A nanobody series against S-adenosylmethionine decarboxylase

The target is S-adenosylmethionine decarboxylase from a Gemmatimonadales bacterium: MDPAFNFHLHELTAISGARLADASGLSSVVVAAAGAVGMPPLGPPIVRGGPRGVVVVLLCRDGHIILHTLPDEGVCFVAVVARAPVDVDRGVQVISRGLARDGGRRGP

The starting binder is a 118-residue nanobody: QWQLVESGGGLVQAGGSLRLSCTASGFTLSKYPAGWYRQTAGNEREWVAFIAGGDITLYADSVKGRFTISRDNAKNTVYLQMNSLKPEDTAVYYCATREPTGSEISSWGQGTPVTVSS

Predicted starting complex, target first:
């Protein structure tokens, strides 16, 4: 069976709270992920946030990307959704690397 | 308390250039995503350019290659360099950013009009 959509939903953990509260940095990571997946954005990221978390949504020609962060818990929900046959796994990898600290810092 | 002031608009011949500025007061502009939008009479505002952390930029297809968004954090200012202007670029140009407590786009400037004549 060939689905109409490829998607990857994932919850990243042990992410810096400061990174998860940074709307400008989160927007940059989402735009980079769209580039890696080959999904042209239709406009700028939509950002909604407060002290308890940030939501970033990027609408693209053939899909969309959503981040929803919980800074106090060090958690980020990631959704990369695209029409088949677009490969979404690379987009999740870009987000994971963009939010993770290289070099093994203080974290879980 | 948060304010954005656009400037640099004017009348220019097709093929010419203008540089728009958007200066923020009351907050640090570089902490938030920022963008330029434009509006013609009777139409919705159209997104033009976007800048966020790490100087990641994004452009509408209609301006790609002709317009460049940038910022100067020391001056708390975002710029739009507009080159190779066309009559279709005629609009009122607005900058916008997102405040830390607010909605999707919570601050707009008053706009700066740009007219491109043939």
């Amino acid at each position: 069976m060939d689905p109409a959509f490829n998607f990857h939903l994932h919850e990243l953990t042990a992410i810096s709270g400061a990174r998860l509260a940074d709307a400008s940095g989160l927007s940059s990571v989402v735009v980079a992920a769209a580039g890696a997946v080959g999904m042209p954005p239709l406009g700028p990221p939509i950002v909604r946030g407060g002290p308890r978390g940030v939501v970033v949504v990027l609408l693209c020609r053939d899909g969309h990307i959503i981040l929803h962060t919980l800074p106090d818990e060090g958690v980020c929900f990631v959704a990369v959704v695209a029409r088949a046959p677009v490969d979404v796994d690379r987009g999740v990898q870009v987000i994971s690397r963009g939010l993770a600290r290289d070099g093994g810092r203080r974290g879980p | 308390q948060w304010q954005l002031v656009e400037s640099g608009g004017g009348l220019v011949q097709a093929g010419g250039s203008l540089r728009l500025s958007c200066t923020a007061s009351g907050f640090t502009l570089s902490k938030y995503p920022a963008g330029w939008y434009r509006q013609t009479a009777g139409n919705e505002r159209e997104w033009v350019a976007f800048i966020a952390g790490g100087d990641i930029t994004l452009y509408a297809d209609s301006v790609k290659g002709r317009f460049t968004i940038s910022r100067d954090n020391a001056k708390n200012t975002v710029y739009l360099q507009m080159n190779s202007l066309k009559p279709e670029d005629t609009a009122v140009y607005y900058c916008a950013t997102r405040e830390p407590t607010g909605s999707e786009i919570s601050s707009w400037g008053q706009g700066t009009p740009v007219t491109v004549s043939s």

The site comprises a target helix bearing Ala23, Ser24, Ser27, Ser28 and Val31, a proline-rich loop from Pro40 to Pro45, and the strand that follows. Against the helix, the starting binder places Pro33 from CDR1 and Gly53 and Ile56 from CDR2. Against the loop, it places framework Trp47 and CDR2 residues Phe50 and Leu58. Numbering runs sequentially along each chain, with no antibody scheme applied.

All structures and binding outcomes here are computed, not measured. Each trial is compared with the parent sequence, meaning the best design up to that point.

Trial 1. The swap p.Thr101Asp changes a CDR3 residue that only grazes target Gly49. On the prediction, this variant will presumably bind more weakly than the parent sequence. It cannot be placed reliably on the target, so its contacts are unknown, but a carboxylate may be costly to strip of water here.

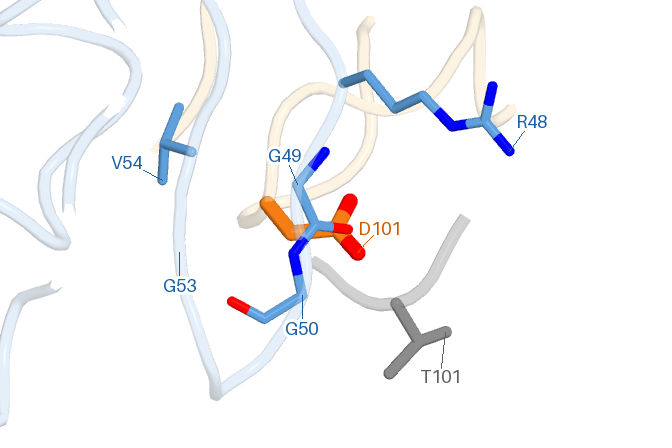
Close-up of p.Thr101Asp laid onto the earlier design's pose, with the old side chain gray, the new one orange, and target Arg48, Gly49, Gly50, Gly53 and Val54 blue. Here and below, any dashes link polar atoms that lie close in one sampled model; only those that persist from model to model count as bonds in the text.

Trial 2. In CDR2, p.Ala52Ser adds a hydroxyl to a residue lightly touching target Ser24, Ser27 and Ser28. The swap appears detrimental to predicted binding. No dependable binding geometry emerges. Despite the nearby serines, this position may prefer a nonpolar side chain.

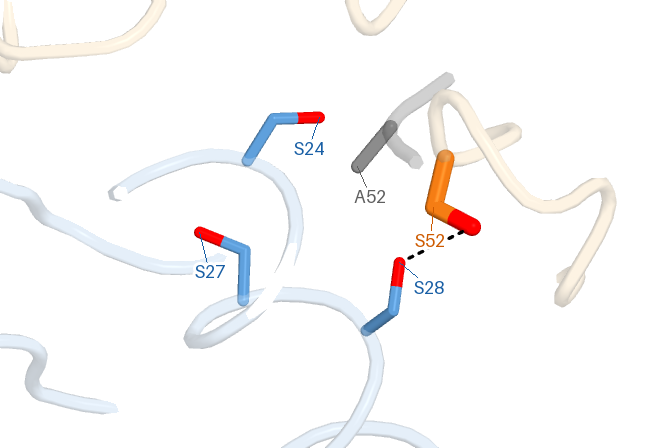
The p.Ala52Ser swap beside target Ser24, Ser27 and Ser28.

Trial 3. In CDR1, p.Pro33Phe replaces a proline resting on target Ala23 and Ser24. Benchmarked against the parent sequence, the variant ranks higher for predicted binding, and it is carried forward. Phe33 lies against target Ser24 and Ser27. Binder Trp47 gains contact with target Pro41 and Leu42, and binder Arg98 hydrogen-bonds to the backbone of target Pro45, although binder Gly53 loses a hydrogen bond to target Ser24. The broad ring probably covers the helix better and helps seat the rest of the binder.

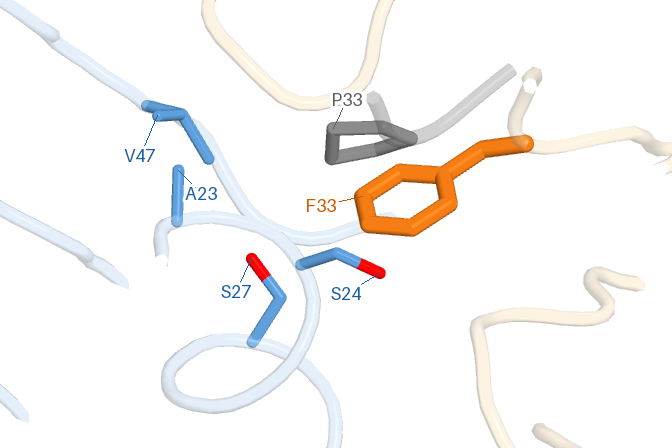
The p.Pro33Phe swap with target Ala23, Ser24, Ser27 and Val47.

Trial 4. The swap p.Tyr59Asn removes a CDR2 ring at a position that just brushes target Pro41. The expected effect is that binding gets neither stronger nor weaker, and Tyr59 stays. Asn59 makes the same marginal contact, suggesting that this side chain contributes little.

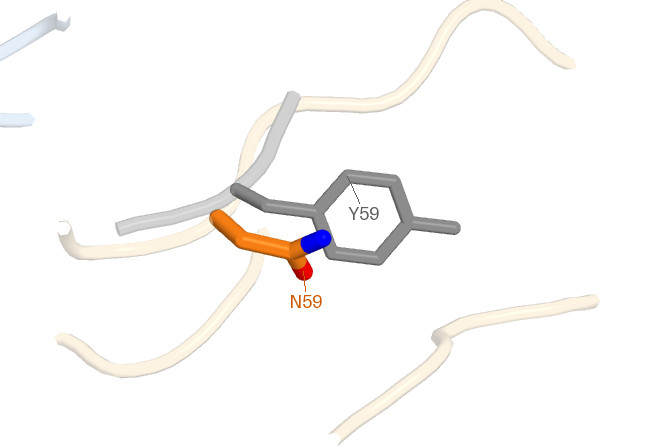
The p.Tyr59Asn swap, with no target residue close enough to draw.

Trial 5. With p.Phe50Pro, CDR2 gives up a ring that lies against target Pro44 and Pro45. The variant is predicted to bind far more weakly than the parent sequence. Its placement is uncertain. Aromatic faces stack well on prolines, and this swap probably forfeits that interaction; it may also distort the binder's backbone.

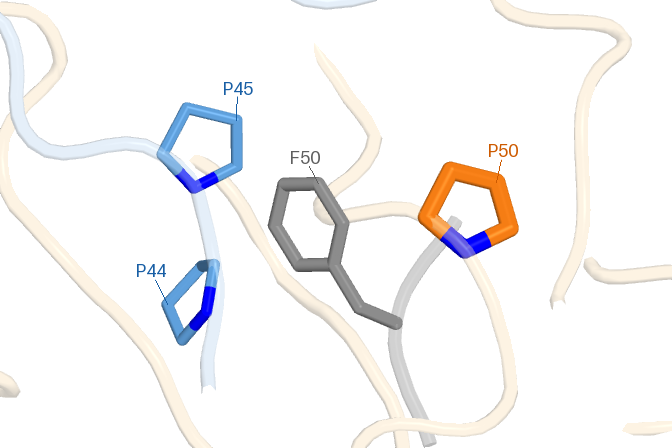
The p.Phe50Pro swap opposite target Pro44 and Pro45.

Trial 6. The swap p.Phe33Tyr adds a hydroxyl to the CDR1 ring covering target Ser24 and Ser27. It appears severely detrimental to modelled binding. No trustworthy complex results. Since only the hydroxyl differs, the ring's tip may sit where there is neither room nor a hydrogen-bond partner for it.

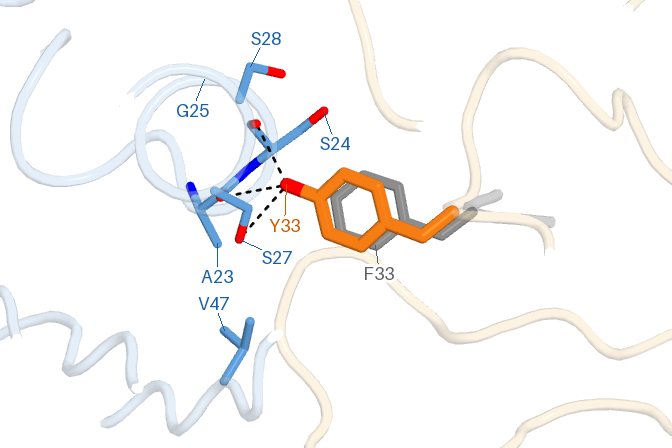
The p.Phe33Tyr swap with target Ala23, Ser24, Gly25, Ser27, Ser28 and Val47.

Trial 7. In p.Ala52Tyr, a large aromatic replaces the CDR2 alanine that now just grazes target Ser28. Against the parent sequence, the variant ranks lower for predicted binding. Tyr52 reaches target Val31, Pro44 and Pro45, but binder Phe50 loses target Pro45, and binder Ser103 loses its hydrogen bond to the backbone of target Val47. The tyrosine may be too bulky or too polar for this space, despite its added contacts.

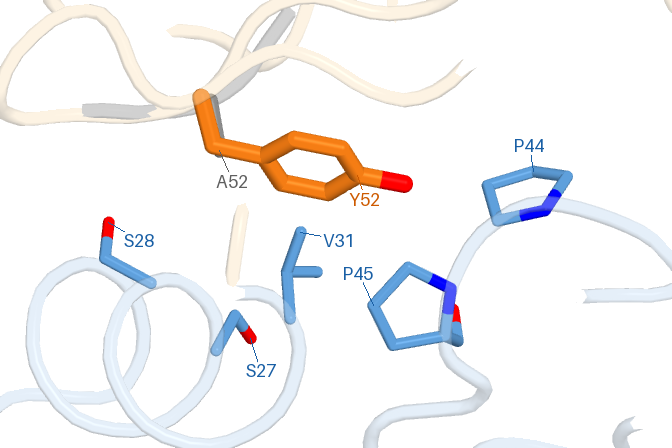
The p.Ala52Tyr swap among target Ser27, Ser28, Val31, Pro44 and Pro45.

Trial 8. The swap p.Leu58Thr shortens a CDR2 side chain that bridges target Val31 and Pro41. The expected effect is that binding gets weaker. The variant has no well-defined position on the target. Threonine is plausibly too short and polar to span these hydrophobic residues of helix and loop.

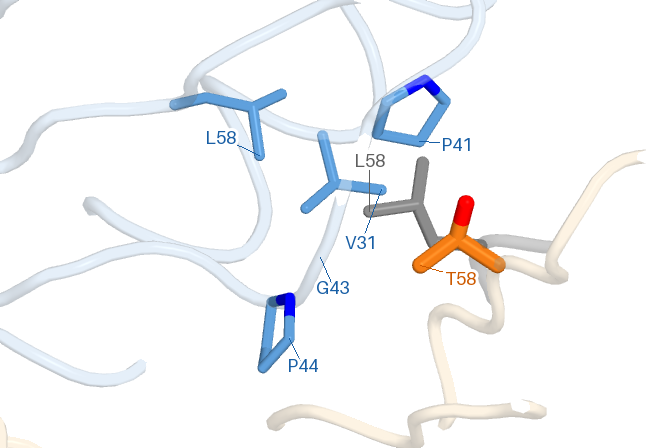
The binder's p.Leu58Thr swap with target Val31, Pro41, Gly43, Pro44 and the target's own Leu58.

Trial 9. With p.Phe50Tyr, the CDR2 ring on target Pro44 and Pro45 acquires a hydroxyl. By the computation, this variant will presumably bind far more weakly than the parent sequence. Its contacts cannot be assigned with confidence. Aromatic character alone seems insufficient, perhaps because the hydroxyl would be crowded or buried without a partner.

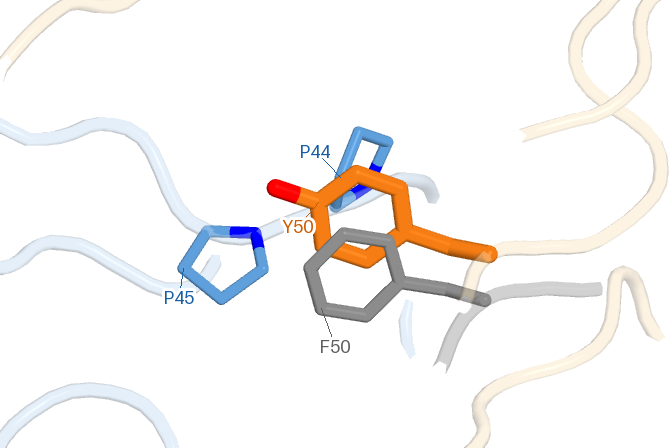
The p.Phe50Tyr swap opposite target Pro44 and Pro45.

Trial 10. The swap p.Tyr59Leu puts an aliphatic side chain at the CDR2 position that skims target Pro41. It appears inconsequential for predicted binding and is not kept. Leu59 touches that proline just as faintly. With aromatic, polar and aliphatic residues performing alike, the position looks peripheral.

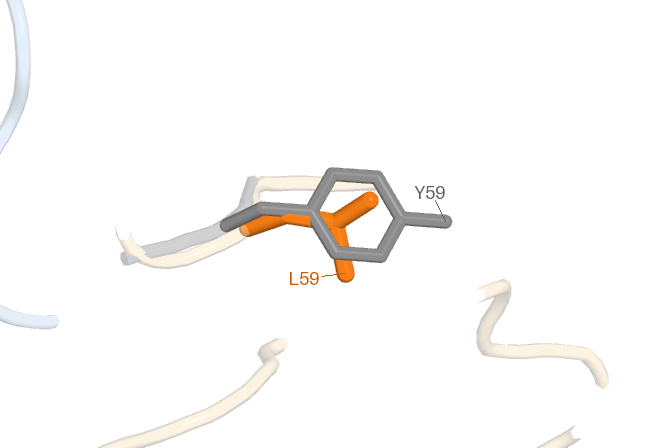
The p.Tyr59Leu swap, with no target residue near enough to show.

Trial 11. Here p.Ile56Thr and p.Glu99Lys come together. Ile56 in CDR2 rests on target Ser28 and Val31, while Glu99 in CDR3 has no persistent target contact. Benchmarked against the parent sequence, the pair ranks about equally for computed binding, and neither swap is adopted here. Thr56 keeps the same partners, and Lys99 also stays unengaged. Threonine's branched shape probably stands in for isoleucine, while the charge reversal falls outside the interface.

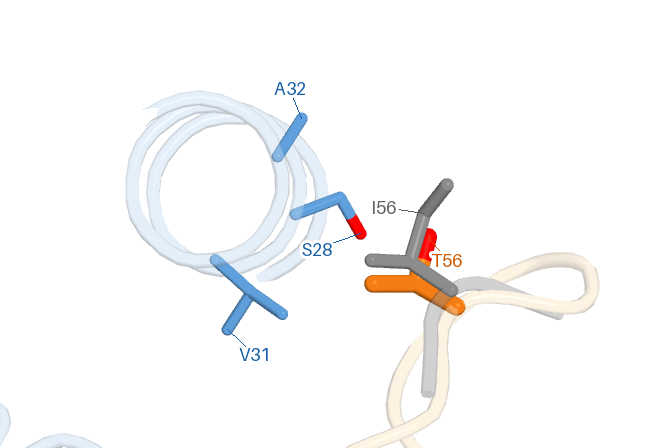
The p.Ile56Thr swap with target Ser28, Val31 and Ala32.

Trial 12. The swap p.Ala52Leu enlarges the CDR2 alanine that lightly touches target Ser28. The predicted effect is that binding gets stronger, and this becomes the parent sequence. Leu52 settles against target Ser27 and Val31, while binder Phe50 loses target Pro45. In CDR3, Gly102 gains a backbone-to-backbone hydrogen bond with target Val47, as binder Thr101 and Ser103 lose their bonds to target Gly49 and Val47, respectively. Leucine likely fills space that alanine leaves empty, without serine's polarity or tyrosine's bulk.

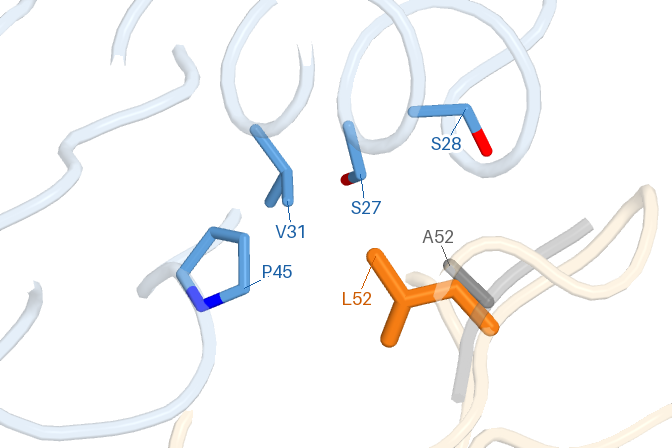
The p.Ala52Leu swap among target Ser27, Ser28, Val31 and Pro45.

Trial 13. In p.Phe33Asn, a small amide replaces the CDR1 ring on target Ser24 and Ser27. The variant is expected to bind far more weakly than the parent sequence. Asn33 makes no lasting contact. Binder Leu52 trades target Ser27 and Val31 for Pro45, and binder Gly53 loses its hydrogen bond to target Ser28. This suggests that the ring also helps hold CDR2 against the helix.

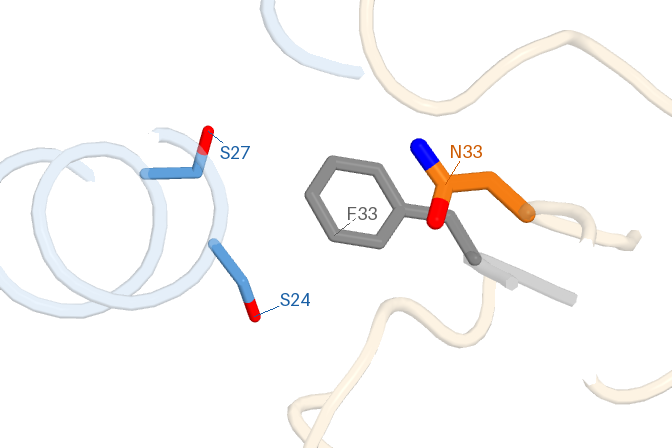
The p.Phe33Asn swap beside target Ser24 and Ser27.

Trial 14. The swap p.Arg98Gln neutralizes a CDR3 residue that hydrogen-bonds to the backbone of target Pro45. It appears inconsequential for modelled binding, so Arg98 stays. Gln98 makes the same bond, implying that the charge is dispensable. Nearby, backbone pairing with target Val47 passes from binder Gly102 to Ser103, and binder Thr101 pairs with target Gly49.

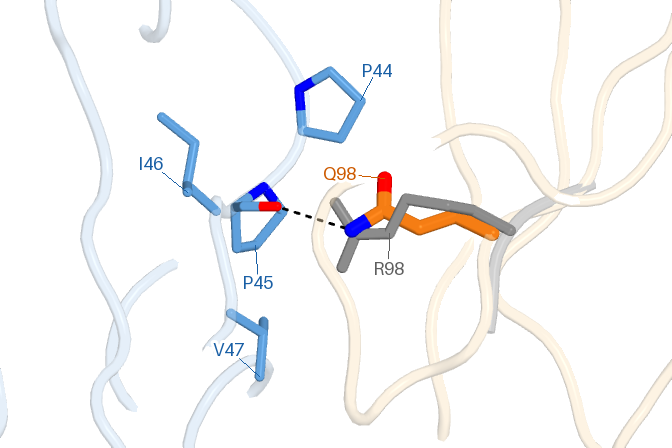
The p.Arg98Gln swap along target Pro44, Pro45, Ile46 and Val47.

Trial 15. With p.Gly102Trp, an indole is added to the CDR3 residue whose backbone pairs with target Val47. Compared with the parent sequence, the variant ranks lower for predicted binding. Trp102 merely brushes that valine, whose backbone now hydrogen-bonds to binder Ser103 instead. The large, rigid ring may be hard to accommodate beside the strand.

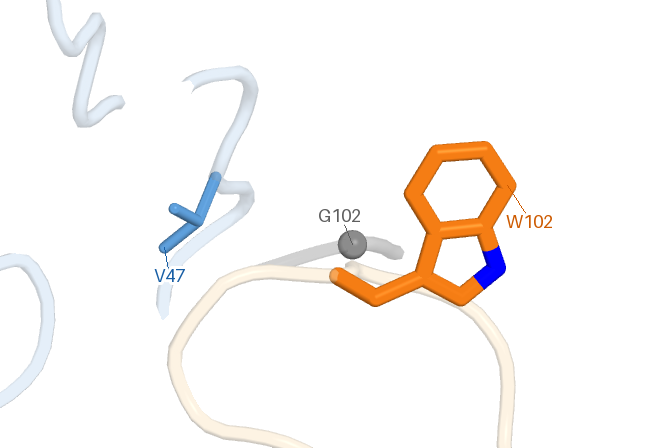
The p.Gly102Trp swap next to target Val47.

Trial 16. Two CDR2 swaps are combined, p.Ile56Thr and p.Leu58Met. Ile56 contacts target Ser28 and Val31, and binder Leu58 contacts target Val31 and Pro41. The expected effect is that binding gets stronger, and both are carried forward. Each keeps its partners, while Thr56 adds a hydrogen bond to target Ser28 and Met58 extends to target Pro44 and Pro45. Binder Gly53 regains a hydrogen bond to target Ser24, and binder Leu52 loses target Val31. Methionine's flexible reach is a plausible explanation, given the neutral result in trial 11, but neither swap is tested alone, so the credit belongs to the pair.

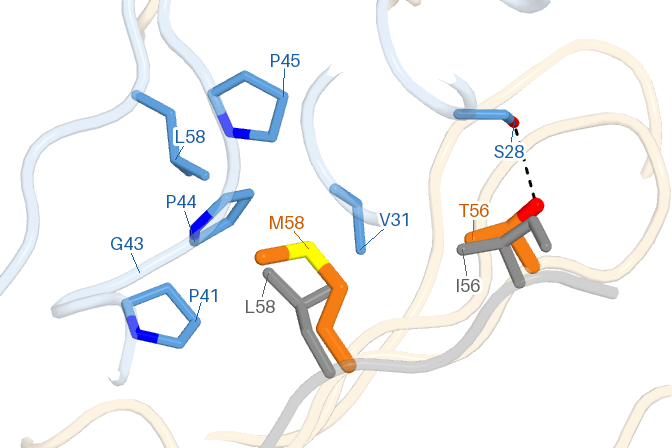
The p.Ile56Thr and p.Leu58Met swaps with target Ser28, Val31, Pro41, Gly43, Pro44 and Pro45.

Trial 17. The swap p.Phe33His puts a smaller, polar ring in place of the one covering target Ser24 and Ser27. The variant is predicted to bind more weakly than the parent sequence. His33 retains only target Ser24. Binder Gly53 loses its bond to that serine, and binder Thr101 comes away from target Val47 and Gly49. Histidine probably supplies only part of the nonpolar surface that phenylalanine offers.

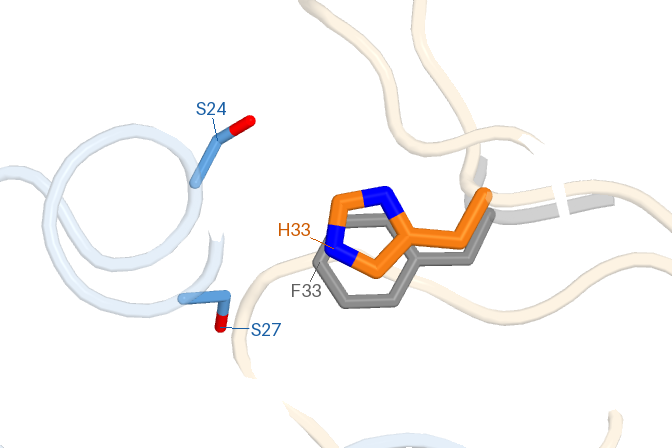
The p.Phe33His swap beside target Ser24 and Ser27.

Trial 18. Here p.Thr57Phe accompanies p.Thr101Met. Thr57 in CDR2 grazes target Val31, and Thr101 in CDR3 lies against target Val47 and Gly49. Together they appear inconsequential for predicted binding, and neither is kept. Phe57 remains marginal, Met101 adds target Ala23 and Arg48 to its partners, and binder Leu52 gains target Pro45. The contacts do not explain why this wider footprint brings no benefit.

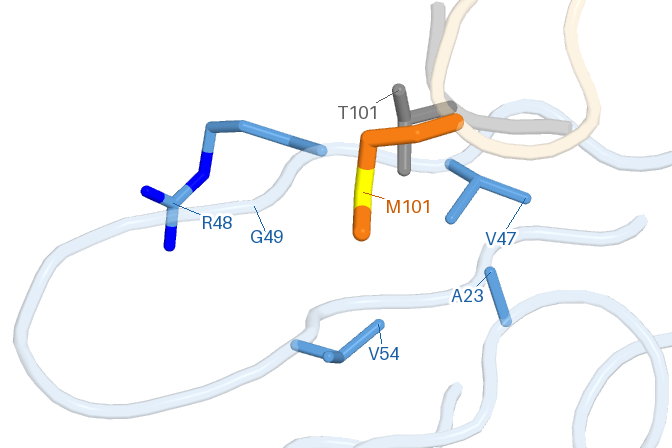
The p.Thr101Met swap with target Ala23, Val47, Arg48, Gly49 and Val54.

Trial 19. The swap p.Gly102Met adds a flexible side chain where the CDR3 backbone pairs with target Val47. Benchmarked against the parent sequence, the variant ranks about equally for predicted binding, so Gly102 stays. Met102 only skims the valine, and binder Ser103 takes over bonding to its backbone. Binder Thr101 exchanges its packing on target Val47 and Gly49 for a backbone hydrogen bond with Gly49. Tryptophan loses the same bond at position 102, so its penalty more likely reflects bulk, whereas the loop seems able to adjust around methionine.

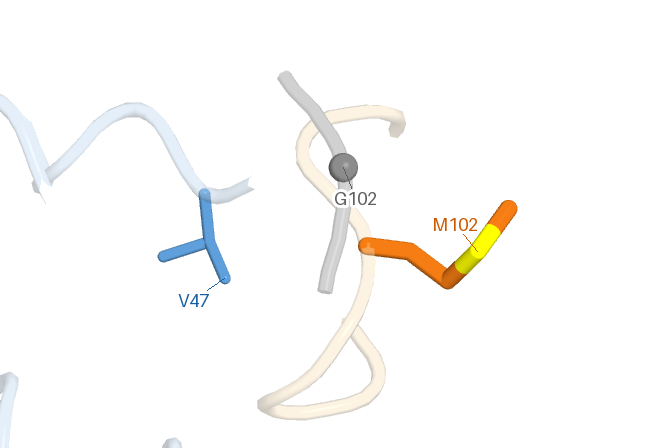
The p.Gly102Met swap next to target Val47.

The best design overall comes from trial 16 and carries p.Pro33Phe, p.Ala52Leu, p.Ile56Thr and p.Leu58Met: QWQLVESGGGLVQAGGSLRLSCTASGFTLSKYFAGWYRQTAGNEREWVAFILGGDTTMYADSVKGRFTISRDNAKNTVYLQMNSLKPEDTAVYYCATREPTGSEISSWGQGTPVTVSS

It ranks far above the start for predicted binding, and its modelled interface is moderately confident.

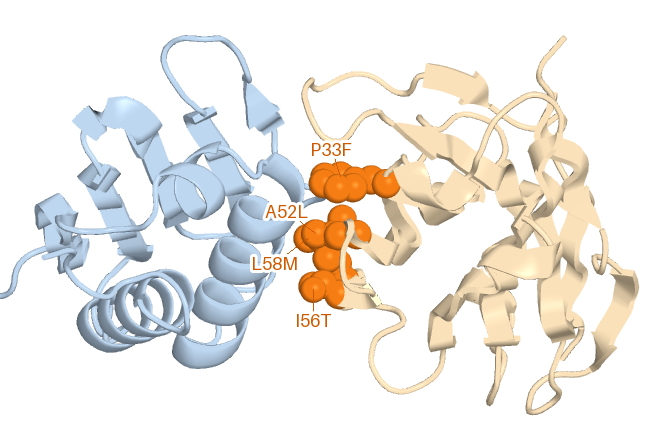
The whole final complex, with the target pale blue, the binder pale orange and side chains that differ from the start as orange spheres.

Against this target, the predictions favor closely fitted nonpolar side chains. On the helix, they favor binder Phe33 over target Ser24 and Ser27, with leucine at binder position 52 and hydrogen bonds from binder Gly53 and Thr56. On the proline-rich loop, they favor binder Phe50 and, in combination with Thr56, a long, flexible Met58. Binder Trp47 also covers that loop, and binder Asp61 forms a salt bridge with target Arg61, though neither is varied. CDR3 meets the strand and its flanks largely through interchangeable hydrogen bonds to the target backbone, and binder positions 57, 59, 98 and 99 look tolerant of the swaps tried.

The predictions most strongly disfavor tyrosine at binder positions 33 and 50, or loss of either ring. They also argue against histidine at 33, serine or tyrosine at 52, threonine at 58, aspartate at 101 and tryptophan at 102.